Scientist: What surface does this 63-residue minibinder cover on its target, a bacterial DUF985 domain-containing protein?

Target: MLTARHWIDALGLEAHVEGGYFRRTFQADHRPTTRTPDGDRYTLTSIHYLLTHWTAIGHWHLNRSDVLHFHQHGEPVTYHLLHPDGRHSAVVLGQDPRQGHALTLAVPGGVWKAAHLTAGDHALIGEAVAPGFDWADLTLGRYEELTARFPGHSELVRRYCRPAGHPPHEFTGRPGPAPRPPEPMLMSNP

Starting binder: SAADFFESLLAIYKYLKKRKAAGLGSPDMDGQIKFLERQMDKLARENPDDPEVQELYREFKAA

Computed backbone of the complex, before any changes:
């Protein structure tokens, strides 16, 4: 069985400040950069992104660029979006369209996003970013700021903001919680 | 609070700096370190009258 530790070691993944693990997989070195208001960017970049049972939340964040997400392996991931008009929407990214999973998700720049691995060991996501990812385009969500912007969604904001005051497990080496077994329904495997 | 958020970022920053000093750095880690520095600079700038934020900022600059 492929585990989160297998992916981290095999793909050389590093802990991400928003939660989960990542590694850049592509940048468009072969093309001229494109100019943006905050500097030049590659036309396209991509990463591996992994959520695990001990870092199961990609906390609220916003990118100025557009991001495509591709579910590649593991358990379903619920994405929560807070739109500029104040609306909330949710998409389950996964491998089984019969269960309503989307295989891909496009998030336009300027939309707040959080991701939640609700059960199981891990989920591996491909992400493509255009104009290419630069840390200057990323904003991390703070509870006070997001509740002011989205006053009707304060509980949702609190649930997926990065916890205050404690270093996250993936950065400290503290033991994480045991994996929650995925037992929503027994499906015939053979 | 701004101070609680700053404290969590500083903990991550110290961890990444330790890994880099141990020879485990990467371009992705370098980018993340720079991002954290900018975020802590921004928090200090936006909270000039918050003594907890300013104390954490002094700790960051000494790190």
């Amino acid at each position: 069985m492929l585990t989160a530790r297998h992916w981290i070691d095999a793909l050389g993944l590093e802990a991400h400040v928003e939660g989960g693990y990542f590694r850049r997989t592509f940048q468009a070195d072969h093309r001229p950069t494109t100019r943006t208001p905050d500097g030049d960017r590659y036309t396209l970049t991509s990463i591996h992104y992994l959520l695990t049972h001990w870092t199961a939340i990609g906390h609220w964040h916003l990118n100025r660029s557009d991001v495509l997400h591709f579910h590649q392996h593991g358990e379903p991931v619920t994405y929560h979006l807070l739109h500029p008009d104040g609306r909330h929407s949710a998409v389950v990214l996964g491998q089984d369209p019969r269960q309503g999973h989307a295989l891909t998700l496009a998030v336009p720049g300027g939309v707040w996003k959080a991701a939640h691995l609700t059960a199981g060991d891990h989920a591996l996501i491909g992400e493509a970013v255009a104009p290419g990812f630069d840390w200057a385009d990323l904003t991390l969500g703070r509870y006070e700021e997001l509740t002011a912007r989205f006053p009707g969604h304060s509980e949702l904001v609190r649930r997926y903001c990065r916890p205050a005051g404690h270093p996250p497990h993936e950065f400290t080496g503290r033991p994480g919680p045991a994996p929650r077994p995925p037992e929503p329904m027994l499906m015939s495997n053979p | 609070s701004a101070a609680d958020f700053f404290e969590s970022l500083l903990a991550i920053y110290k961890y990444l700096k330790k890994r880099k000093a141990a020879g485990l750095g990467s371009p992705d880690m370098d980018g993340q370190i720079k991002f954290l520095e900018r975020q802590m600079d921004k928090l200090a700038r936006e909270n000039p009258d918050d003594p907890e934020v300013q104390e954490l900022y002094r700790e960051f600059k000494a790190a």

Colleague: It covers a hydrophobic patch formed by the target's Val17, Phe22, Trp135, Leu138, Leu140 and Phe171, with charged residues nearby. Binder helix 1 lies against Leu140 and Phe171, and helix 2 against the region around Trp135. All structures and outcomes here are computer predictions, not measurements.

Scientist: Call the best binder at each point the parent sequence. How is its predicted binding affected by aspartate in place of Ile12 and glutamate in place of Asp28?

Colleague: Positively, so this mutant becomes the parent sequence. Asp12 gives up isoleucine's contact with target Pro168, stays against Phe171 and forms a salt bridge with Arg162, which also gains hydrogen bonds to binder Ser8. Glu28 keeps aspartate's contacts with target Phe22 and the Arg24 backbone. The new charge pair plausibly helps, though neither substitution is tested alone.

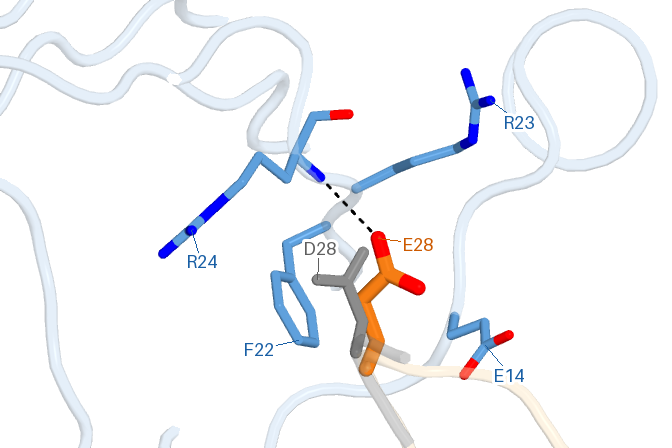
Glutamate (orange) in place of Asp28 (gray), with target Glu14, Phe22 and Arg24 (blue). In every panel, a dashed line is a polar contact in that particular model; the text follows the consensus of the predictions, so the two can differ.

Scientist: True or false: a mutant with tyrosine in place of Leu9 and asparagine in place of Gly31 is predicted to bind about as well as the parent sequence.

Colleague: False; predicted binding is far worse. Both positions previously only grazed the target, and now rest on its Arg162 and Trp135, respectively. Binder Glu28 loses its hydrogen bond to target Arg24, so the added bulk may disturb the fit.

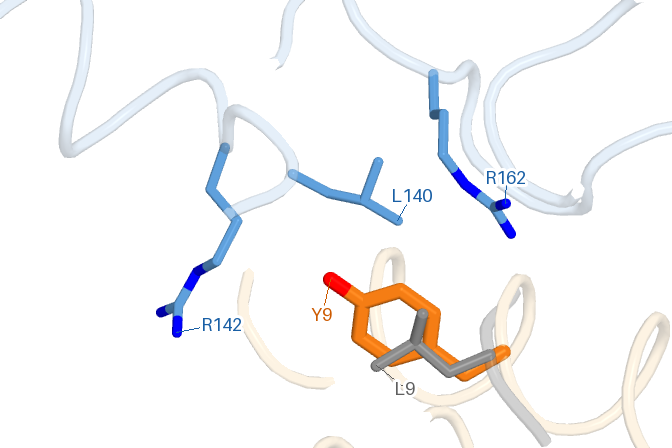
Tyrosine in place of Leu9, with target Leu140, Arg142 and Arg162.

Scientist: How would you categorise methionine in place of Gln32 with asparagine in place of Arg38?

Colleague: Roughly affinity-neutral in the prediction, so the parent sequence stays. Glutamine's hydrogen bonds to the target backbone at Ala15 and Val17 give way to broader methionine packing, which may compensate. Binder position 38 had little contact to lose.

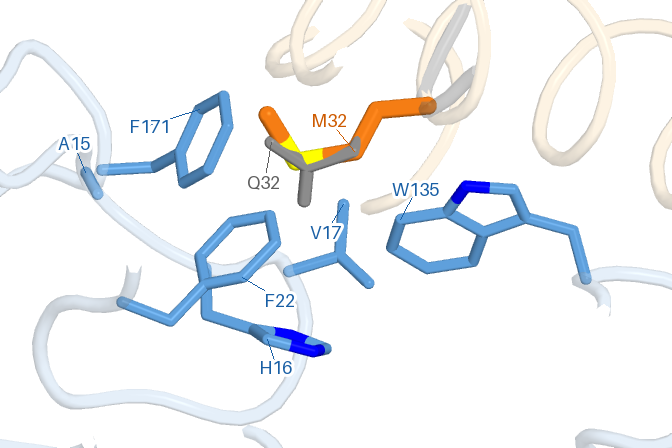
Methionine in place of Gln32, with target Ala15, His16, Val17, Phe22 and Trp135.

Scientist: Tell me what valine in place of Asp12 and tryptophan in place of Glu28 do to affinity.

Colleague: They lower predicted affinity sharply. Val12 touches target Pro168 and Phe171 but cannot pair with Arg162. Trp28 lies against target Phe22 and Arg24 without glutamate's hydrogen bond. Nonpolar contact seems a poor exchange for these polar links.

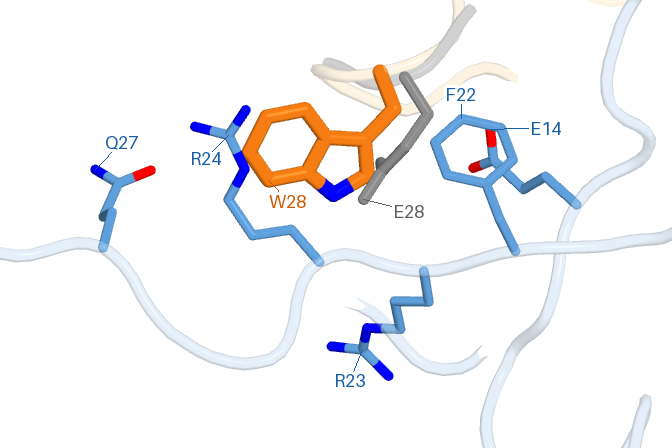
Tryptophan in place of Glu28, with target Glu14, Phe22 and Arg24.

Scientist: Up, down or flat: where does binding go with threonine in place of Glu7 and glutamate in place of Leu9?

Colleague: Down, as modelled. Position 7 makes no lasting contact either way, and Glu9 only brushes target Leu140. Binder Ser8 trades its hydrogen bonds with target Arg162 for one to the Pro163 backbone, suggesting an indirect cost.

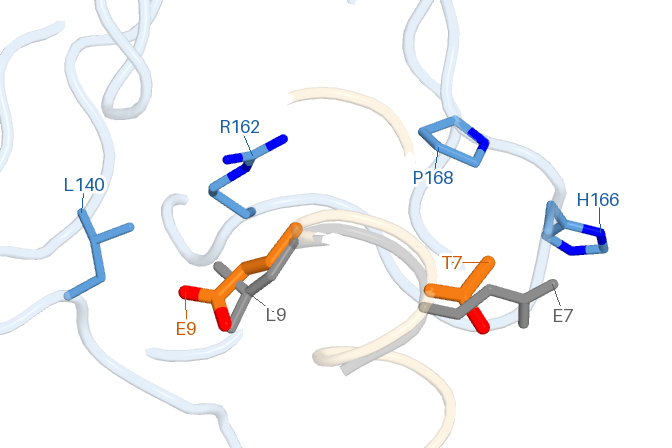
Glutamate in place of Leu9 and threonine in place of Glu7, with target Leu140 and Arg162.

Scientist: Do leucine in place of Tyr15 and valine in place of Leu36 bring stronger binding?

Colleague: No, predicted binding weakens. Leu15 still meets target Phe171, but the shorter Val36 hardly reaches target Val17, and binder Glu28 loses its hydrogen bond. Looser packing along helix 2 may contribute.

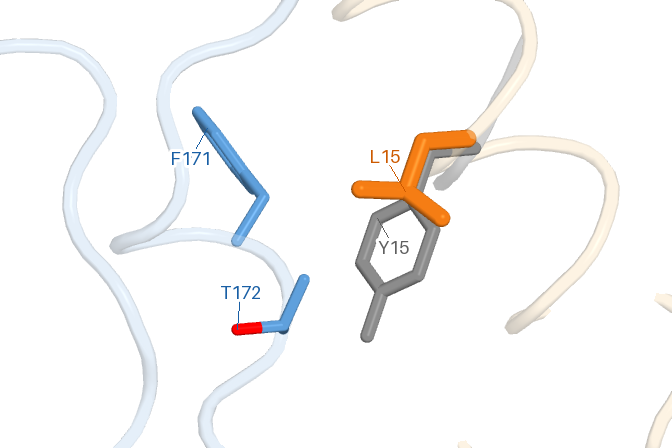
Leucine in place of Tyr15, with target Phe171 and Thr172.

Scientist: How is binding affected by asparagine in place of Asp12 and aspartate in place of Glu28?

Colleague: Negatively, the prediction says. Neutral Asn12 holds target Arg162 by a hydrogen bond instead of a salt bridge, and leaves Phe171. The shorter Asp28 keeps target Phe22 but misses the Arg24 backbone. Charge and reach could both matter.

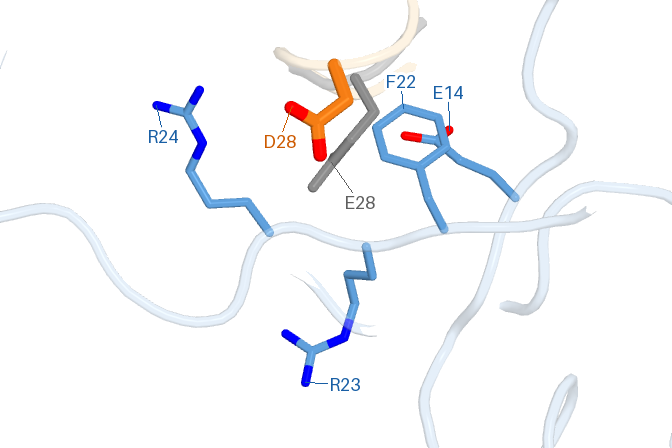
Aspartate in place of Glu28, with target Glu14, Phe22 and Arg24.

Scientist: True or false: tyrosine in place of Gly31 with methionine in place of Gln32 leaves binding about equal.

Colleague: False; this mutant is predicted to bind worse. Tyr31 settles against target Trp135, while binder positions 28 and 32 lose their hydrogen bonds to the target backbone. Methionine was tolerated earlier, so suspicion falls on tyrosine or the combination.

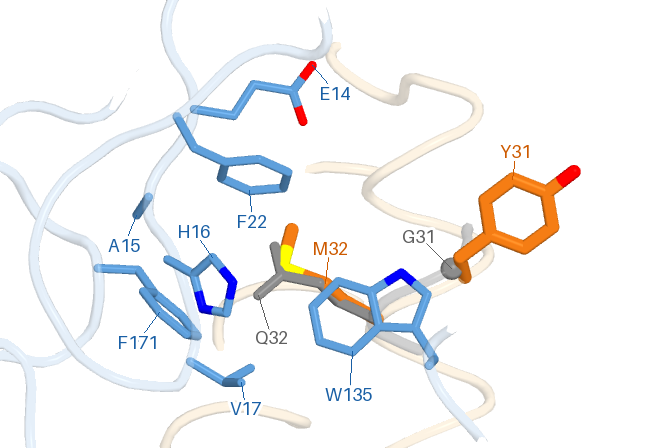
Methionine in place of Gln32 and tyrosine in place of Gly31, with target Val17, Phe22 and Trp135.

Scientist: Categorise valine in place of Tyr15 with leucine in place of Phe35.

Colleague: Affinity-enhancing, as predicted, and both join the parent sequence. Val15 touches target Pro167 as well as Phe171. Leu35 lets go of target Val17 but retains Trp135, Leu138 and Leu140. Binder Glu28 exchanges its backbone hydrogen bond for a salt bridge with target Arg24 and a hydrogen bond to Trp135. The smaller side chains may together let the helices seat better.

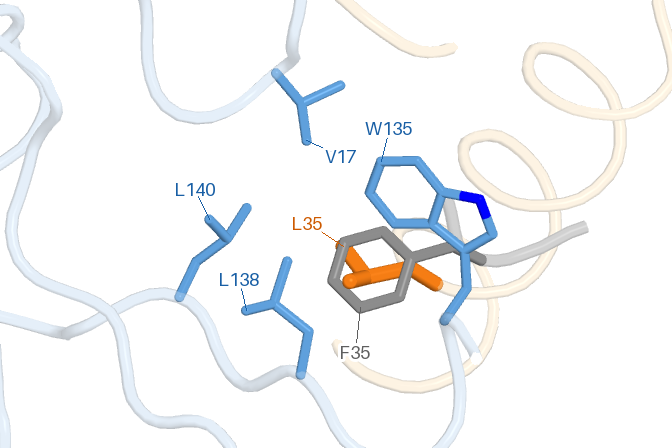
Leucine in place of Phe35, with target Val17, Trp135, Leu138 and Leu140.

Scientist: What do threonine in place of Val15 and phenylalanine in place of Gln39 do to affinity?

Colleague: They greatly lower computed affinity. The binder shifts, and the more polar Thr15 loses valine's contacts. Gln39 had hydrogen-bonded to the target's Leu140 backbone, which a phenyl ring cannot do; Phe39 instead sits by target His16, Val17, Phe22 and Trp135.

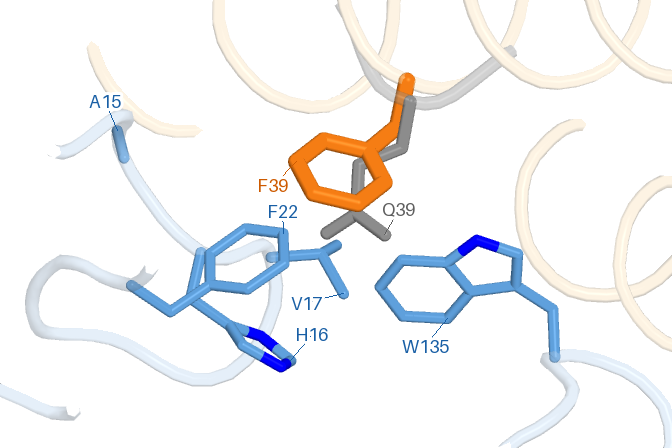
Phenylalanine in place of Gln39, with the old binder overlaid on the new pose beside target Val17, Phe22 and Trp135.

Scientist: Up, down or flat for leucine in place of Phe5 and asparagine in place of Ser26?

Colleague: Predicted binding goes far down. Asn26 preserves the hydrogen bond to target Glu14. Phe5 covered target Leu140, Gly141 and Arg142, whereas leucine reaches only Arg142, so losing the broad ring is the likelier cause.

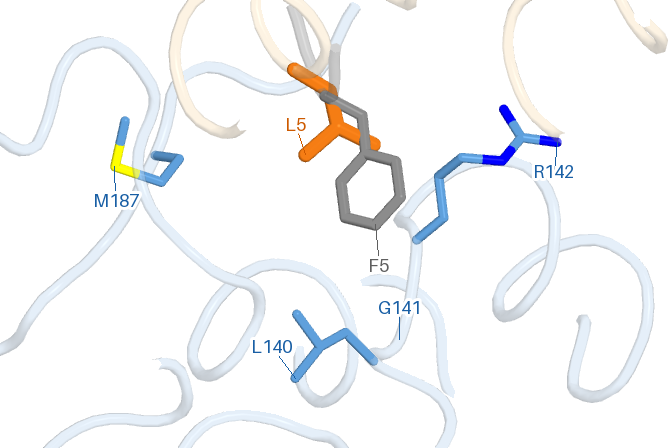
Leucine in place of Phe5, with target Leu140, Gly141 and Arg142.

Scientist: Do tyrosine in place of Phe5 and tyrosine in place of Ser8 strengthen binding?

Colleague: No, modelled binding weakens greatly. Tyr5 hydrogen-bonds to the target's Gly141 backbone but no longer rests on Leu140. Tyr8 leans on target Arg162, keeping only part of serine's hydrogen bonding. Either the added hydroxyl at 5 or the bulk at 8 could be responsible.

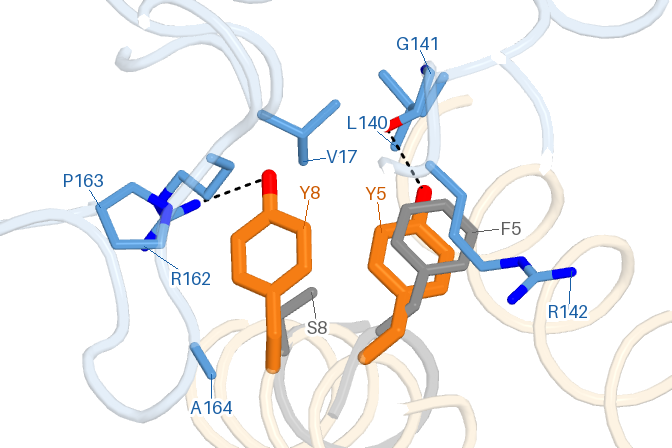
Tyrosines in place of Phe5 and Ser8, with target Leu140, Gly141, Arg142 and Arg162.

Scientist: How is binding affected by asparagine in place of Ser1 and phenylalanine in place of Gln32?

Colleague: Very negatively, by prediction. Position 1 loses its backbone hydrogen bond to target Glu144. Phe32 meets target Val17 and Phe171 but abandons Phe22, Trp135 and glutamine's hydrogen bonds, and binder Glu28 loses its salt bridge. A rigid ring may not fit where flexible methionine could.

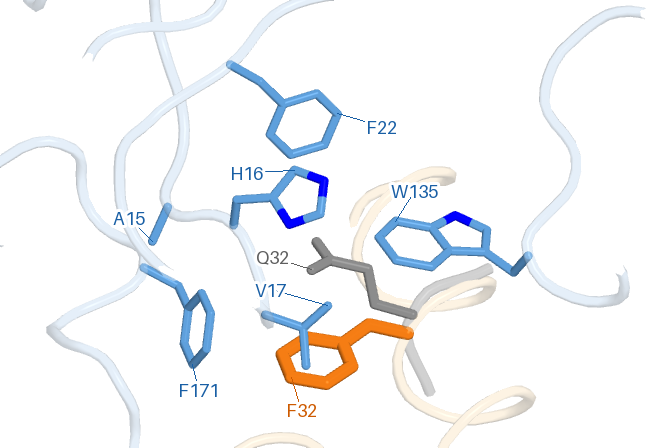
Phenylalanine in place of Gln32, with target Val17, Phe22, Trp135 and Phe171.

Scientist: True or false: with isoleucine in place of Phe5 and alanine in place of Leu35, binding roughly matches the parent sequence.

Colleague: False; it is predicted to be far worse. No reliable bound arrangement emerges, so there are no new contacts to interpret. Both original residues lay against target Leu140, and shrinking them presumably removes important hydrophobic support.

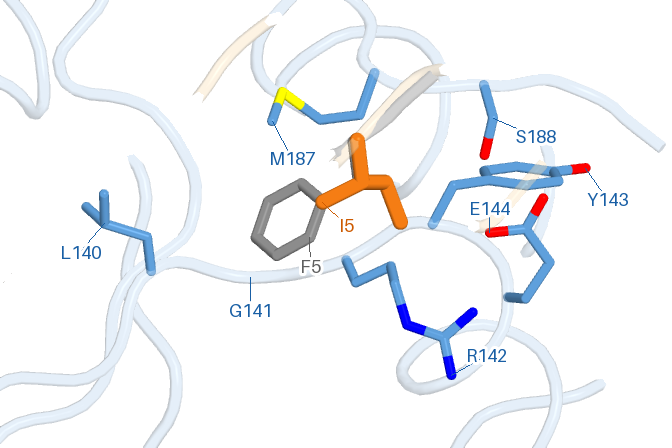
Isoleucine in place of Phe5, overlaid on the parent sequence's pose beside target Leu140, Gly141 and Arg142.

Scientist: Which category fits lysine in place of Gln32 with alanine in place of Leu36?

Colleague: Strongly affinity-reducing, as computed. This mutant's placement is also uncertain. Leu36 only skimmed the target, but Gln32 sat among its Val17, Phe22 and Trp135, where burying a charge would probably be costly.

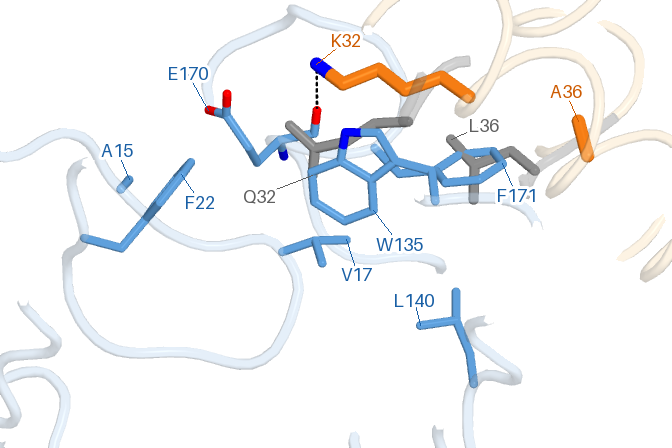
Lysine in place of Gln32 and alanine in place of Leu36, with target Val17, Phe22 and Trp135.

Scientist: Tell me what glutamate in place of Leu9 and tyrosine in place of Asp12 do to affinity.

Colleague: They lower predicted affinity. Glu9 takes over the salt bridge to target Arg162, and Tyr12 spreads across target Val17, Arg162, Pro167 and Phe171. However, binder Ser8 loses its backbone hydrogen bond to that arginine. Where the acid sits may matter.

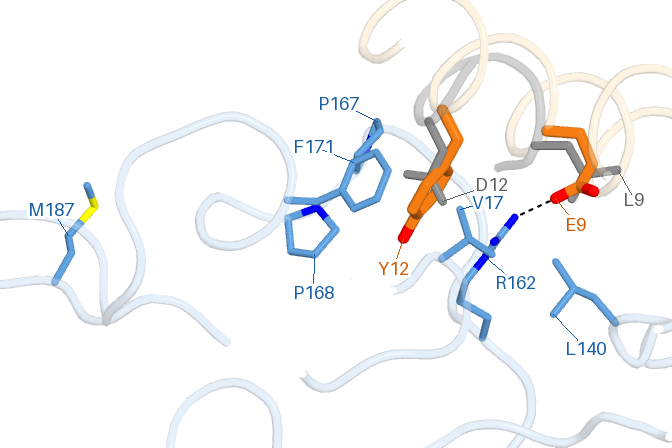
Tyrosine in place of Asp12 and glutamate in place of Leu9, with target Arg162, Pro167 and Phe171.

Scientist: Up, down or flat with leucine in place of Glu28 and tyrosine in place of Lys42?

Colleague: Steeply down, in the prediction. Leu28 touches target Glu14 and Phe22 but cannot reproduce the salt bridge to Arg24 or the hydrogen bond to Trp135. Position 42 grazes target Glu145 either way, which points toward the lost carboxylate.

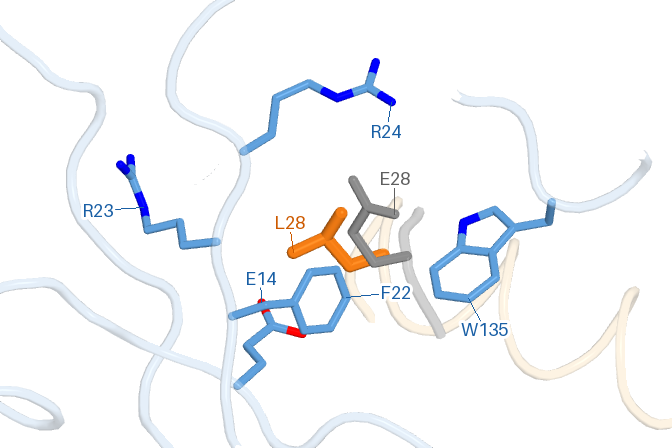
Leucine in place of Glu28, with target Phe22, Arg24 and Trp135.

Scientist: Do aspartate in place of Glu28 and phenylalanine in place of Lys42 give stronger binding?

Colleague: No, binding is expected to weaken. The binder shifts, and Asp28 keeps target Phe22 and Trp135 but loses the Arg24 salt bridge and sits near the negatively charged Glu14. Binder position 42 remains peripheral, so glutamate's extra length appears useful.

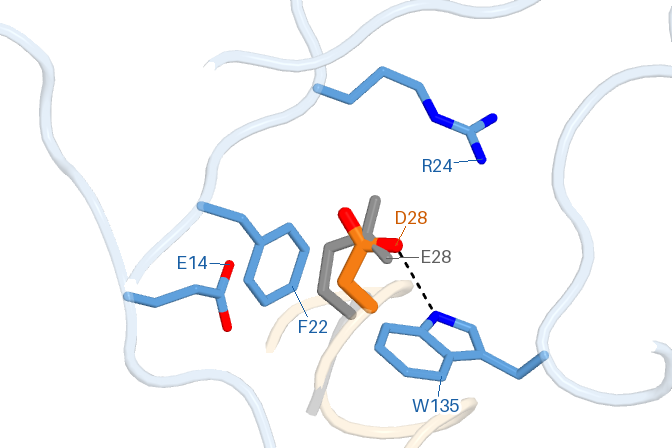
Aspartate in place of Glu28, with target Glu14, Phe22, Arg24 and Trp135.

Scientist: Which design comes out best overall?

Colleague: The one carrying Asp12, Val15, Glu28 and Leu35. It has a confidently modelled interface and is predicted to bind far better than the starting binder.

Its sequence is: SAADFFESLLADYKVLKKRKAAGLGSPEMDGQIKLLERQMDKLARENPDDPEVQELYREFKAA

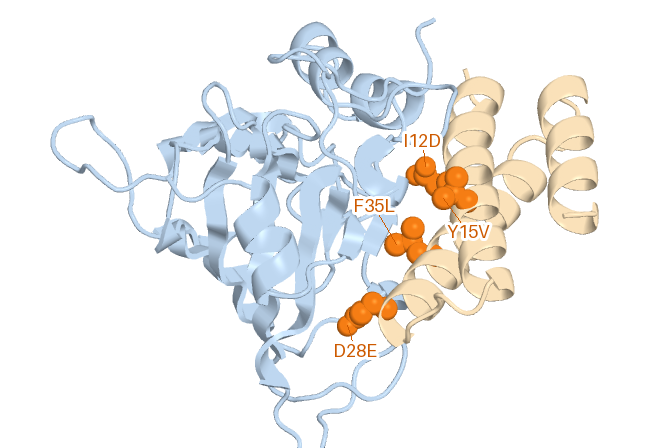
The final complex, with the target pale blue, the binder pale orange and side chains that differ from the start as orange spheres.

Scientist: So what does this target want from a binder?

Colleague: The substitutions come in pairs, so individual preferences are inferred. On binder helix 1, the predictions favor phenylalanine at 5 over target Leu140 to Arg142, a small serine at 8 and aspartate at 12 engaging target Arg162, and a compact hydrophobic residue at 15 against target Pro167 and Phe171.

On helix 2, they favor glutamate at 28, long enough to reach target Arg24 and Trp135, and leucine at 35 on the hydrophobic patch. Glutamines at 32 and 39 hydrogen-bond to the target backbone, although methionine can be tolerated at 32.

They disfavor replacing binder Phe5 or Leu9, removing either of those acids, enlarging Gly31, trimming Leu36, and putting a ring at 32 or 39 or a positive charge at 32. Extra hydrophobic contact seldom makes up for a lost, well-placed polar interaction.